Biochemist: The target is inorganic pyrophosphatase: MASIVDTISKDRVKPEEFTAFVEISKGSKMKYELDEETGLLAVDRILYTSTAYPWNYGLIPLTVAPDGDPLDVLIISSVPIQAGCLAKCRPIGIMRMNDSGDQDDKVLAVMPKDPMFKDFTDIAQLPKHLGEEIQHFFNVYKALEGKKTQTGEIEGPEAAKKTIKDCMDAYAAKH

The starting nanobody, numbered sequentially, is: EVQLVESGGGLVQAGGSLRLSCVASGIGANTDYMAWYRQPPGNERDWVATINGDKPFYADSVKGRFTVSRDNAKNTLYLQMNSLEPEDTATYYCWDFLNDIWGQGTLVTVSS

The predicted pose of the binder on its target:
Amino acid sequence: MASIVDTISKDRVKPEEFTAFVEISKGSKMKYELDEETGLLAVDRILYTSTAYPWNYGLIPLTVAPDGDPLDVLIISSVPIQAGCLAKCRPIGIMRMNDSGDQDDKVLAVMPKDPMFKDFTDIAQLPKHLGEEIQHFFNVYKALEGKKTQTGEIEGPEAAKKTIKDCMDAYAAKH
Amino acid sequence: EVQLVESGGGLVQAGGSLRLSCVASGIGANTDYMAWYRQPPGNERDWVATINGDKPFYADSVKGRFTVSRDNAKNTLYLQMNSLEPEDTATYYCWDFLNDIWGQGTLVTVSS
Repeated sequence: MASIVDTISKDRVKPEEFTAFVEISKGSKMKYELDEETGLLAVDRILYTSTAYPWNYGLIPLTVAPDGDPLDVLIISSVPIQAGCLAKCRPIGIMRMNDSGDQDDKVLAVMPKDPMFKDFTDIAQLPKHLGEEIQHFFNVYKALEGKKTQTGEIEGPEAAKKTIKDCMDAYAAKH
Repeated sequence: EVQLVESGGGLVQAGGSLRLSCVASGIGANTDYMAWYRQPPGNERDWVATINGDKPFYADSVKGRFTVSRDNAKNTLYLQMNSLEPEDTATYYCWDFLNDIWGQGTLVTVSS
């Protein structure tokens, strides 16, 4: 059974501007995941560390990443986005990441309608501390679960758009 | 607590120049990651320029005319505004991203 979020029209998912499905709100220690059977958000777990998601976290519909799941996104916003919402986003960068040997990259995005961030097109325009906080979170958030994660470079918007395009092409090849 | 105070605004003829200052004070104050925003009368607040470490970034509408810089010894962020146009009329704010603090703003009016 196909995921409910993949019923979105193709015109709403483009490398330059895409609709993301938000699974986890900024600041949450609750890890929600989309339940494919019901189309509802389900509680997966409470994070084991004292850390919380630094930004809203979700997936990009109509994509397949190298690990077989939809491509992940962090949405930098002035106000937390409610979990279960769709949000129109513009990519500004991508964080390379390895999760237990698997490529697990995270697109970094802003919302064109967020007054604070609407004019940013490149993660380099934002404070370096922002990227460092994201890297720190993903380096440690699974530590007390006995799992290893390692973040790599944060790259700019052209790398992000290329990765989104590749994951969209991979999705189209399988469907 | 960190406080930001903008100054240097005023009335200027089109084609003129102004230099704005933003002084950051208080425990934890610094100018490493700061931005200028502006709010034209009756409009939304718009990003103007950012300094991120030693790298400046500019909105397209001000690129080539405005220069952001800082003096870390004085904890002061500057915005040099040249070739001013009536469309640059706004209240200019500095913003400290790390502490999420805004100054009270300084009004710039550009007359034709």

All structures and binding outcomes here are computed rather than measured.

What does Phe57Trp, in the binder's CDR2, do?

Structural biologist: It is predicted to weaken binding greatly. Phe57 rests against Ala124 and Gln125 in a target helix, while the tryptophan candidate has no reliable pose. The larger ring may fit poorly there. The starting design remains our template.

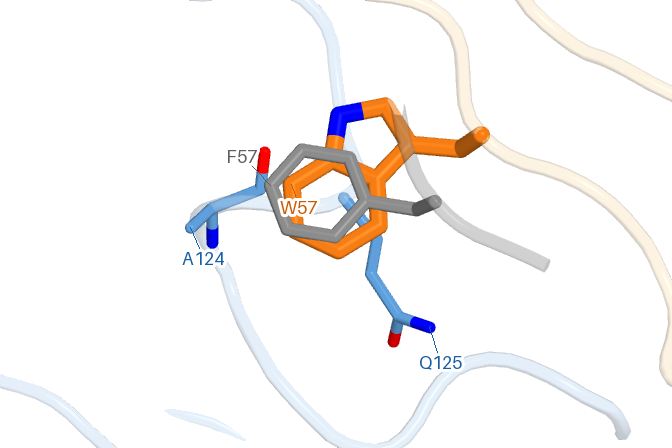
Phe57Trp beside target Ala124 and Gln125, with the old side chain gray, the new one orange and target residues blue. Throughout, dashed lines are the polar contacts of just the one model drawn; only those that persist from model to model count as bonds in the text.

Biochemist: What about Thr50Ile in CDR2 with Phe97Val in CDR3?

Structural biologist: The predicted effect is negative. Thr50 only grazes target Phe120 and Gln125, but Phe97 meets target Trp55, Phe117, Pro127 and Leu130. Valine may cover that hydrophobic patch poorly, though the pose is uncertain and neither edit is isolated.

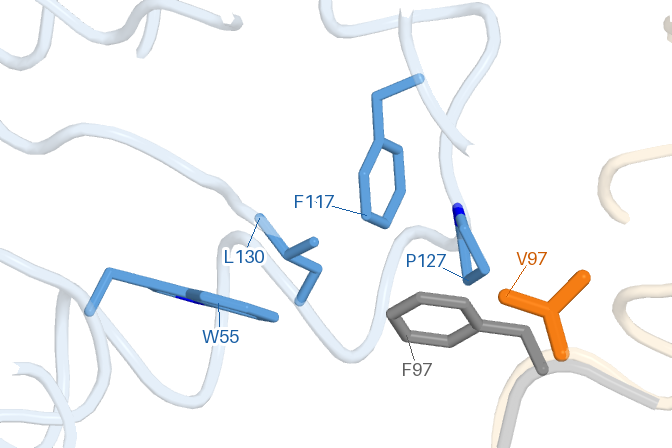
Phe97Val overlaid on the earlier pose, with target Trp55, Phe117, Pro127 and Leu130.

Biochemist: And Tyr33Ile in CDR1 with Asn52Leu in CDR2?

Structural biologist: Together they are predicted to impair binding severely. Tyr33 lies against target Pro127, and Asn52 hydrogen-bonds to the target backbone at Ala124 and Leu126. Leucine's side chain cannot make those bonds, which may contribute, but the candidate cannot be placed confidently.

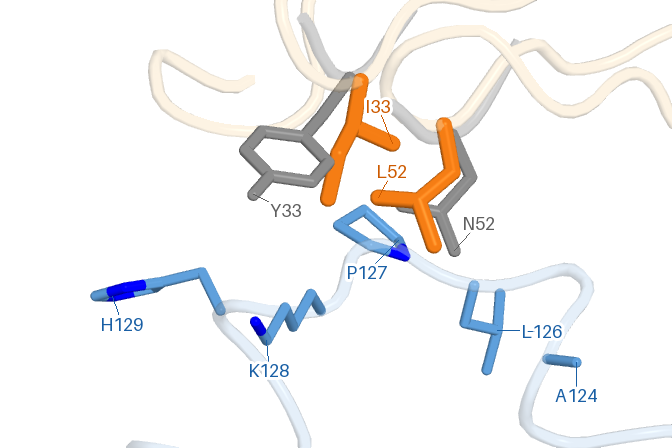
Asn52Leu and Tyr33Ile overlaid on the earlier pose, with target Ala124, Leu126, Pro127, Lys128 and His129.

Biochemist: How does Thr50Leu fare?

Structural biologist: It is predicted to strengthen binding greatly. Where threonine skims target Phe120 and Gln125, leucine packs against both, suggesting that the longer nonpolar side chain fills a gap. Binder Tyr33 also gains contact with target Gln125, while binder Trp47 loses target Asp119. This becomes the template.

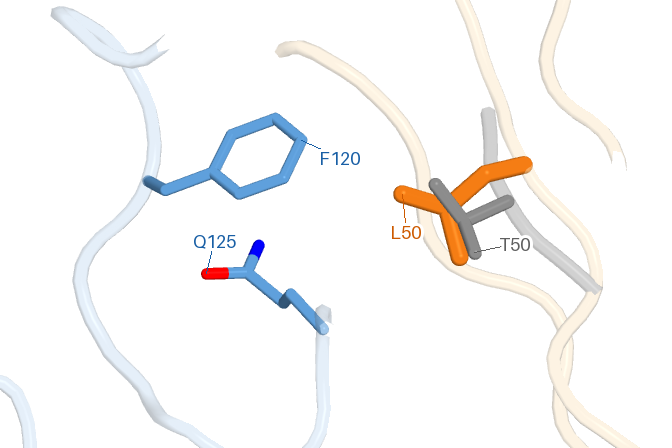
Thr50Leu with target Phe120 and Gln125.

Biochemist: What happens with Phe57Gly?

Structural biologist: That candidate is expected to be a much weaker binder. Glycine has no side chain to replace the ring against target Ala124 and Gln125. Binder Tyr33 and Leu50 also lose Gln125, although Trp47 regains target Asp119, so the ring may help seat its neighbors.

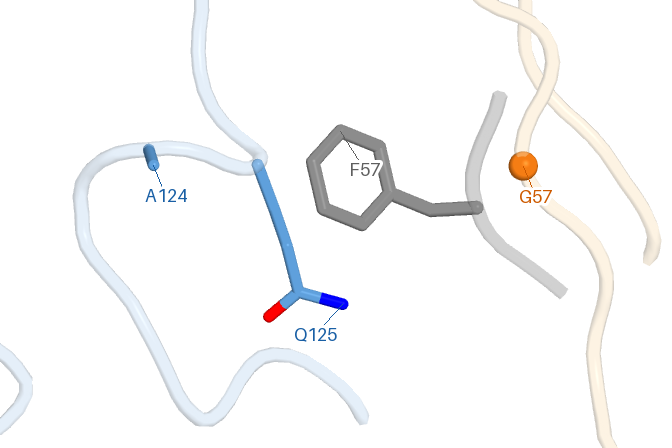
Phe57Gly with target Ala124 and Gln125.

Biochemist: And Asn52Val with Phe97Ile?

Structural biologist: The pair is predicted to improve binding. Val52 trades asparagine's backbone hydrogen bonds for packing against target Gln125, and Ile97 meets target Met116 and Phe120 instead of phenylalanine's old patch.

In the binder's framework, Tyr37 moves its hydrogen bond and packing from target Met116 to Asp119, Trp47 picks up Asp119 too, and Asp46 loses its salt bridge to target Lys118. The binder seems to settle differently, perhaps suiting compact nonpolar side chains. Neither edit can take sole credit, and both enter the template.

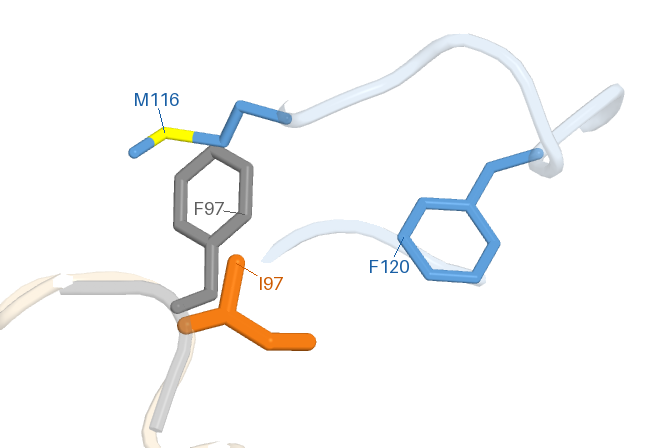
Phe97Ile with target Met116 and Phe120, the old binder overlaid on the new pose.

Biochemist: What does Phe57Tyr do?

Structural biologist: Its predicted effect is strongly negative. Phenylalanine's packing against target Ala124 and Gln125 gives way to an unresolved pose. Only a hydroxyl is added, so there may be little room or no suitable partner for it.

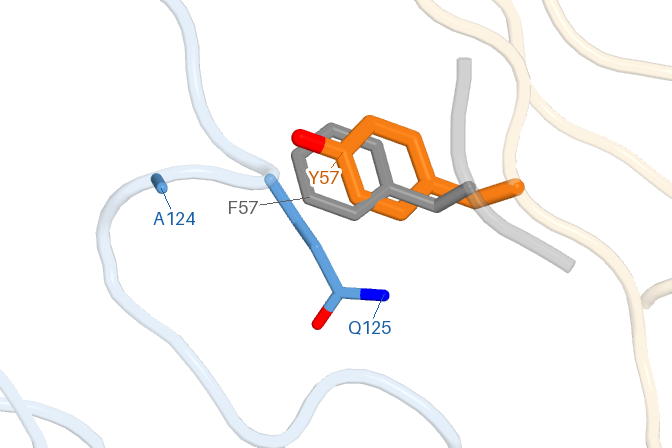
Phe57Tyr with target Ala124 and Gln125.

Biochemist: How about Ile97Val and Leu98Ile, both in CDR3?

Structural biologist: This candidate is far inferior by the score. In the template, Ile97 contacts target Met116 and Phe120, while Leu98 just brushes target Pro127. Shortening Ile97 might loosen that packing, but there is no dependable pose to explain the result.

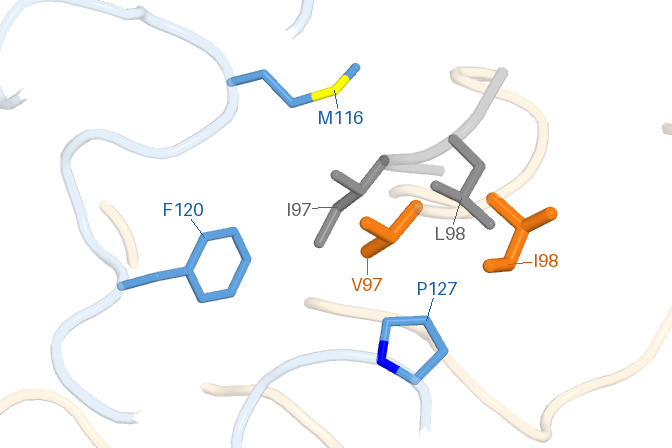
Ile97Val and Leu98Ile with target Met116, Phe120 and Pro127.

Biochemist: And Tyr33Asp with Phe57Glu?

Structural biologist: They are predicted to weaken binding sharply. Tyr33 now hydrogen-bonds to the backbone of target Gln125 and lies along Gln125, Leu126 and Pro127, while Phe57 covers target Ala124 and Gln125. No convincing pose emerges with the acids, plausibly because burying charges on this uncharged stretch is costly.

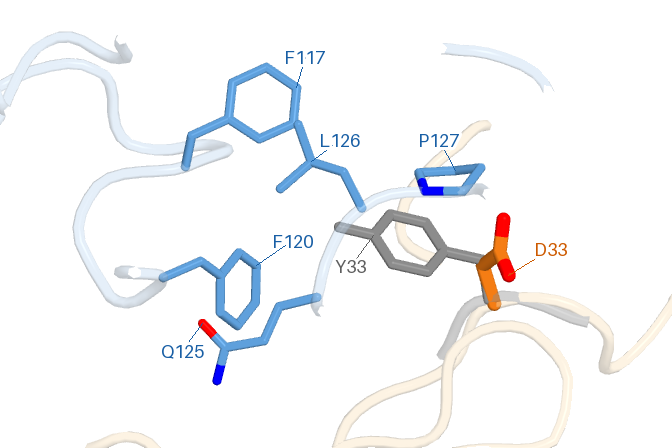
Tyr33Asp overlaid on the earlier pose, with target Phe117, Phe120, Gln125, Leu126 and Pro127.

Biochemist: What comes of Leu50Asn with Phe57Arg?

Structural biologist: A much weaker binder is expected. Leu50 contacts target Phe120 and Gln125, beside Phe57 on the target helix. Polar and charged replacements probably suit that packing poorly, though their own contacts cannot be assigned.

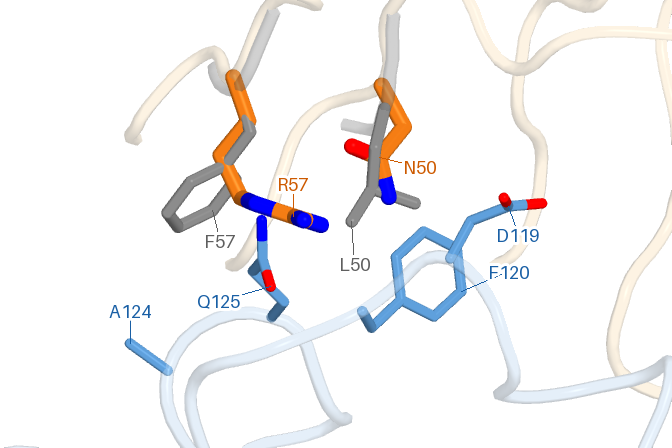
Phe57Arg and Leu50Asn overlaid on the earlier pose, with target Asp119, Phe120, Ala124 and Gln125.

Biochemist: What about Phe57His?

Structural biologist: It is predicted to impair binding. Histidine keeps the packing against target Ala124 and Gln125 and adds a hydrogen bond to the Ala124 backbone, so the contacts alone do not explain the loss. Perhaps that bond fails to repay the cost of stripping water from a more polar ring.

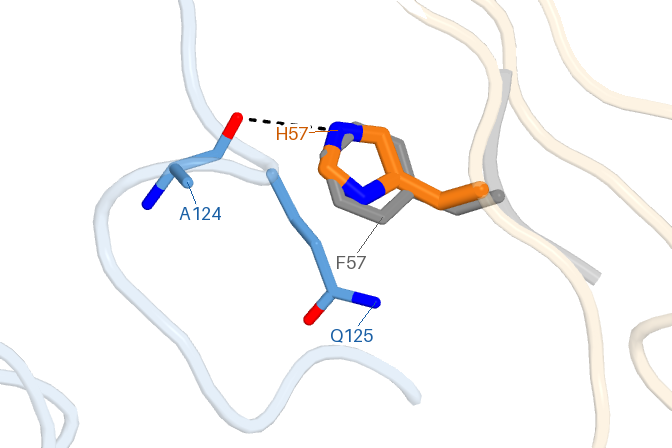
Phe57His with target Ala124 and Gln125.

Biochemist: And Val52Ile with Phe57Trp?

Structural biologist: The predicted effect is large and negative. Val52 and Phe57 both lean on target Gln125, and enlarging them leaves no trustworthy pose. Crowding is possible, but tryptophan alone already fares badly in the starting design, so Ile52 is hard to judge.

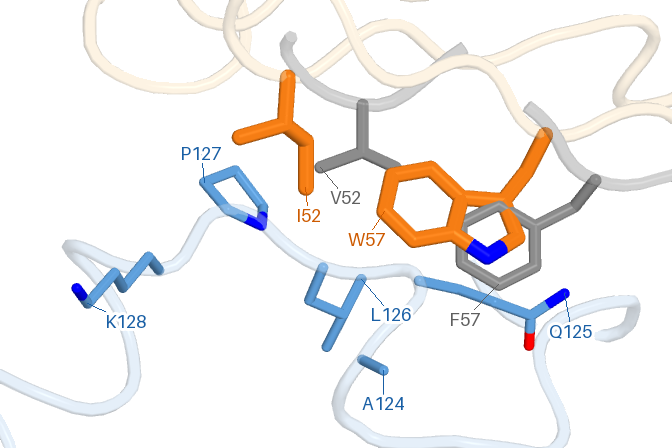
Val52Ile and Phe57Trp with target Ala124, Gln125, Leu126, Pro127 and Lys128.

Biochemist: How does Trp95Val, in CDR3, compare?

Structural biologist: By the score, it is inferior to the template. Tryptophan's broad ring sits against target Met116, whereas valine, probably too short, makes no lasting target contact. Binder Tyr37 also loses its hydrogen bond and packing with target Asp119, although Leu98 gains packing against target Pro127.

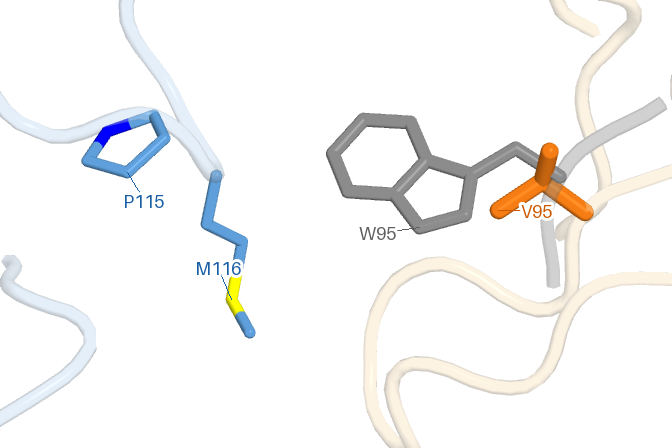
Trp95Val with target Pro115 and Met116.

Biochemist: What of Lys55Tyr in CDR2 with Leu98Val?

Structural biologist: Binding is predicted to weaken greatly. Lys55 has no stable target contact, and Leu98 hardly reaches target Pro127. With the candidate's placement uncertain, the contacts leave this loss unexplained.

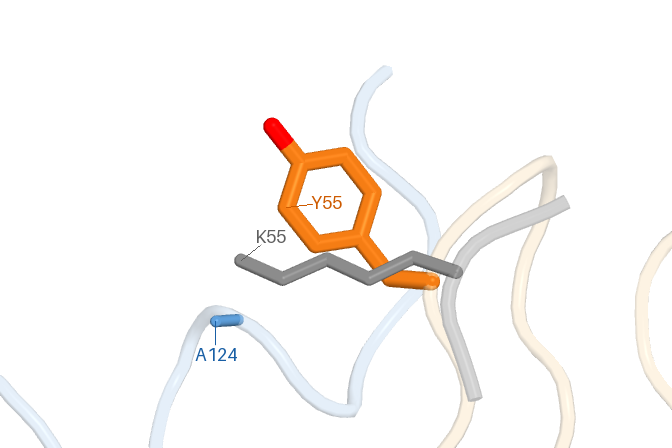
Lys55Tyr overlaid on the earlier pose, with target Ala124.

Biochemist: And Leu50Thr with Phe57Tyr?

Structural biologist: These are predicted to impair binding heavily. They replace side chains that together cover target Phe120, Ala124 and Gln125, and no clear pose results. That agrees with the single edits, which favor leucine over threonine and phenylalanine over tyrosine.

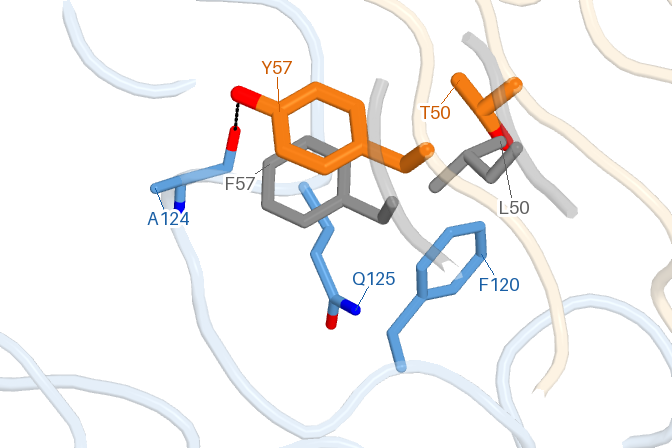
Phe57Tyr and Leu50Thr with target Phe120, Ala124 and Gln125.

Biochemist: What do Tyr33Phe and Leu50Val do?

Structural biologist: This candidate is expected to be a weaker binder. Phe33 keeps target Leu126 and Pro127 but loses tyrosine's hydrogen bond and packing with Gln125. Val50 keeps target Phe120 but also loses Gln125, and binder Trp47 loses Phe120. A looser hold on Gln125 may be the cause, through either edit or both.

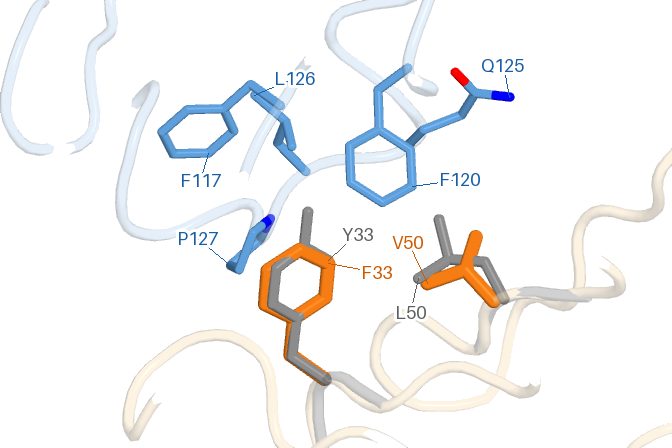
Tyr33Phe and Leu50Val with target Phe117, Phe120, Gln125, Leu126 and Pro127.

Biochemist: How about Phe57Gln?

Structural biologist: It is far inferior by the score. The ring against target Ala124 and Gln125 is gone, and the binder's position becomes uncertain. A flexible polar amide is presumably a poor substitute for that flat nonpolar face.

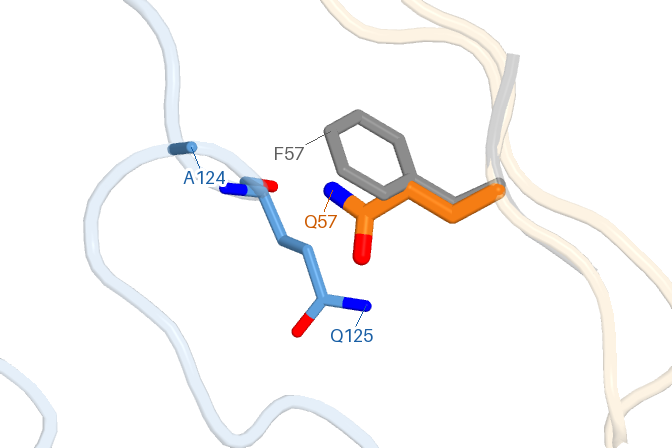
Phe57Gln overlaid on the earlier pose, with target Ala124 and Gln125.

Biochemist: Which design comes out best overall?

Structural biologist: The template carrying Thr50Leu, Asn52Val and Phe97Ile. It is expected to be a much stronger binder than the start, though its modelled interface is only moderately confident.

Its sequence is: EVQLVESGGGLVQAGGSLRLSCVASGIGANTDYMAWYRQPPGNERDWVALIVGDKPFYADSVKGRFTVSRDNAKNTLYLQMNSLEPEDTATYYCWDILNDIWGQGTLVTVSS

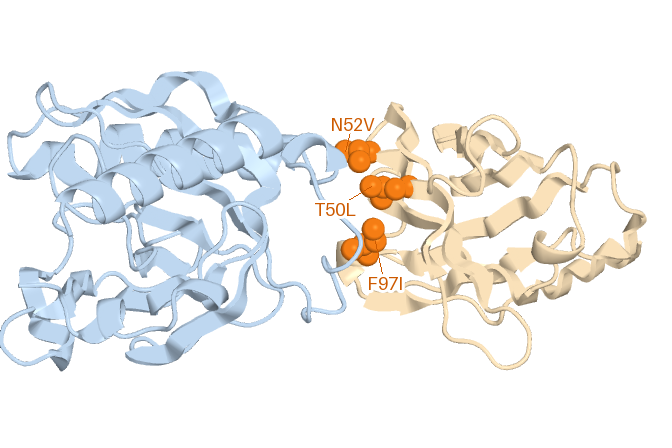
The whole final complex, with the target pale blue, the binder pale orange and side chains that differ from the start as orange spheres.

Biochemist: So what does this target want from a binder?

Structural biologist: The predictions favor closely fitted, mostly nonpolar packing around the target's helical Ala124 and Gln125 and its loop residues Met116, Phe120 and Pro127. On the binder, the clearest preferences are leucine at 50, reaching both Phe120 and Gln125, phenylalanine at 57, which outranks every replacement tried, and tryptophan over valine at 95, against Met116.

Branched Val52 and Ile97 are favored as a pair. Binder Tyr33 and Tyr37 supply hydrogen bonds to the target's Gln125 backbone and Asp119 respectively, and Trp47 covers target Asp119 and Phe120, though no single edit tests those three.

The predictions argue against shrinking these packing residues, making them polar or charged, or enlarging Phe57. Even an added hydrogen bond need not make up for losing a well-fitted nonpolar side chain.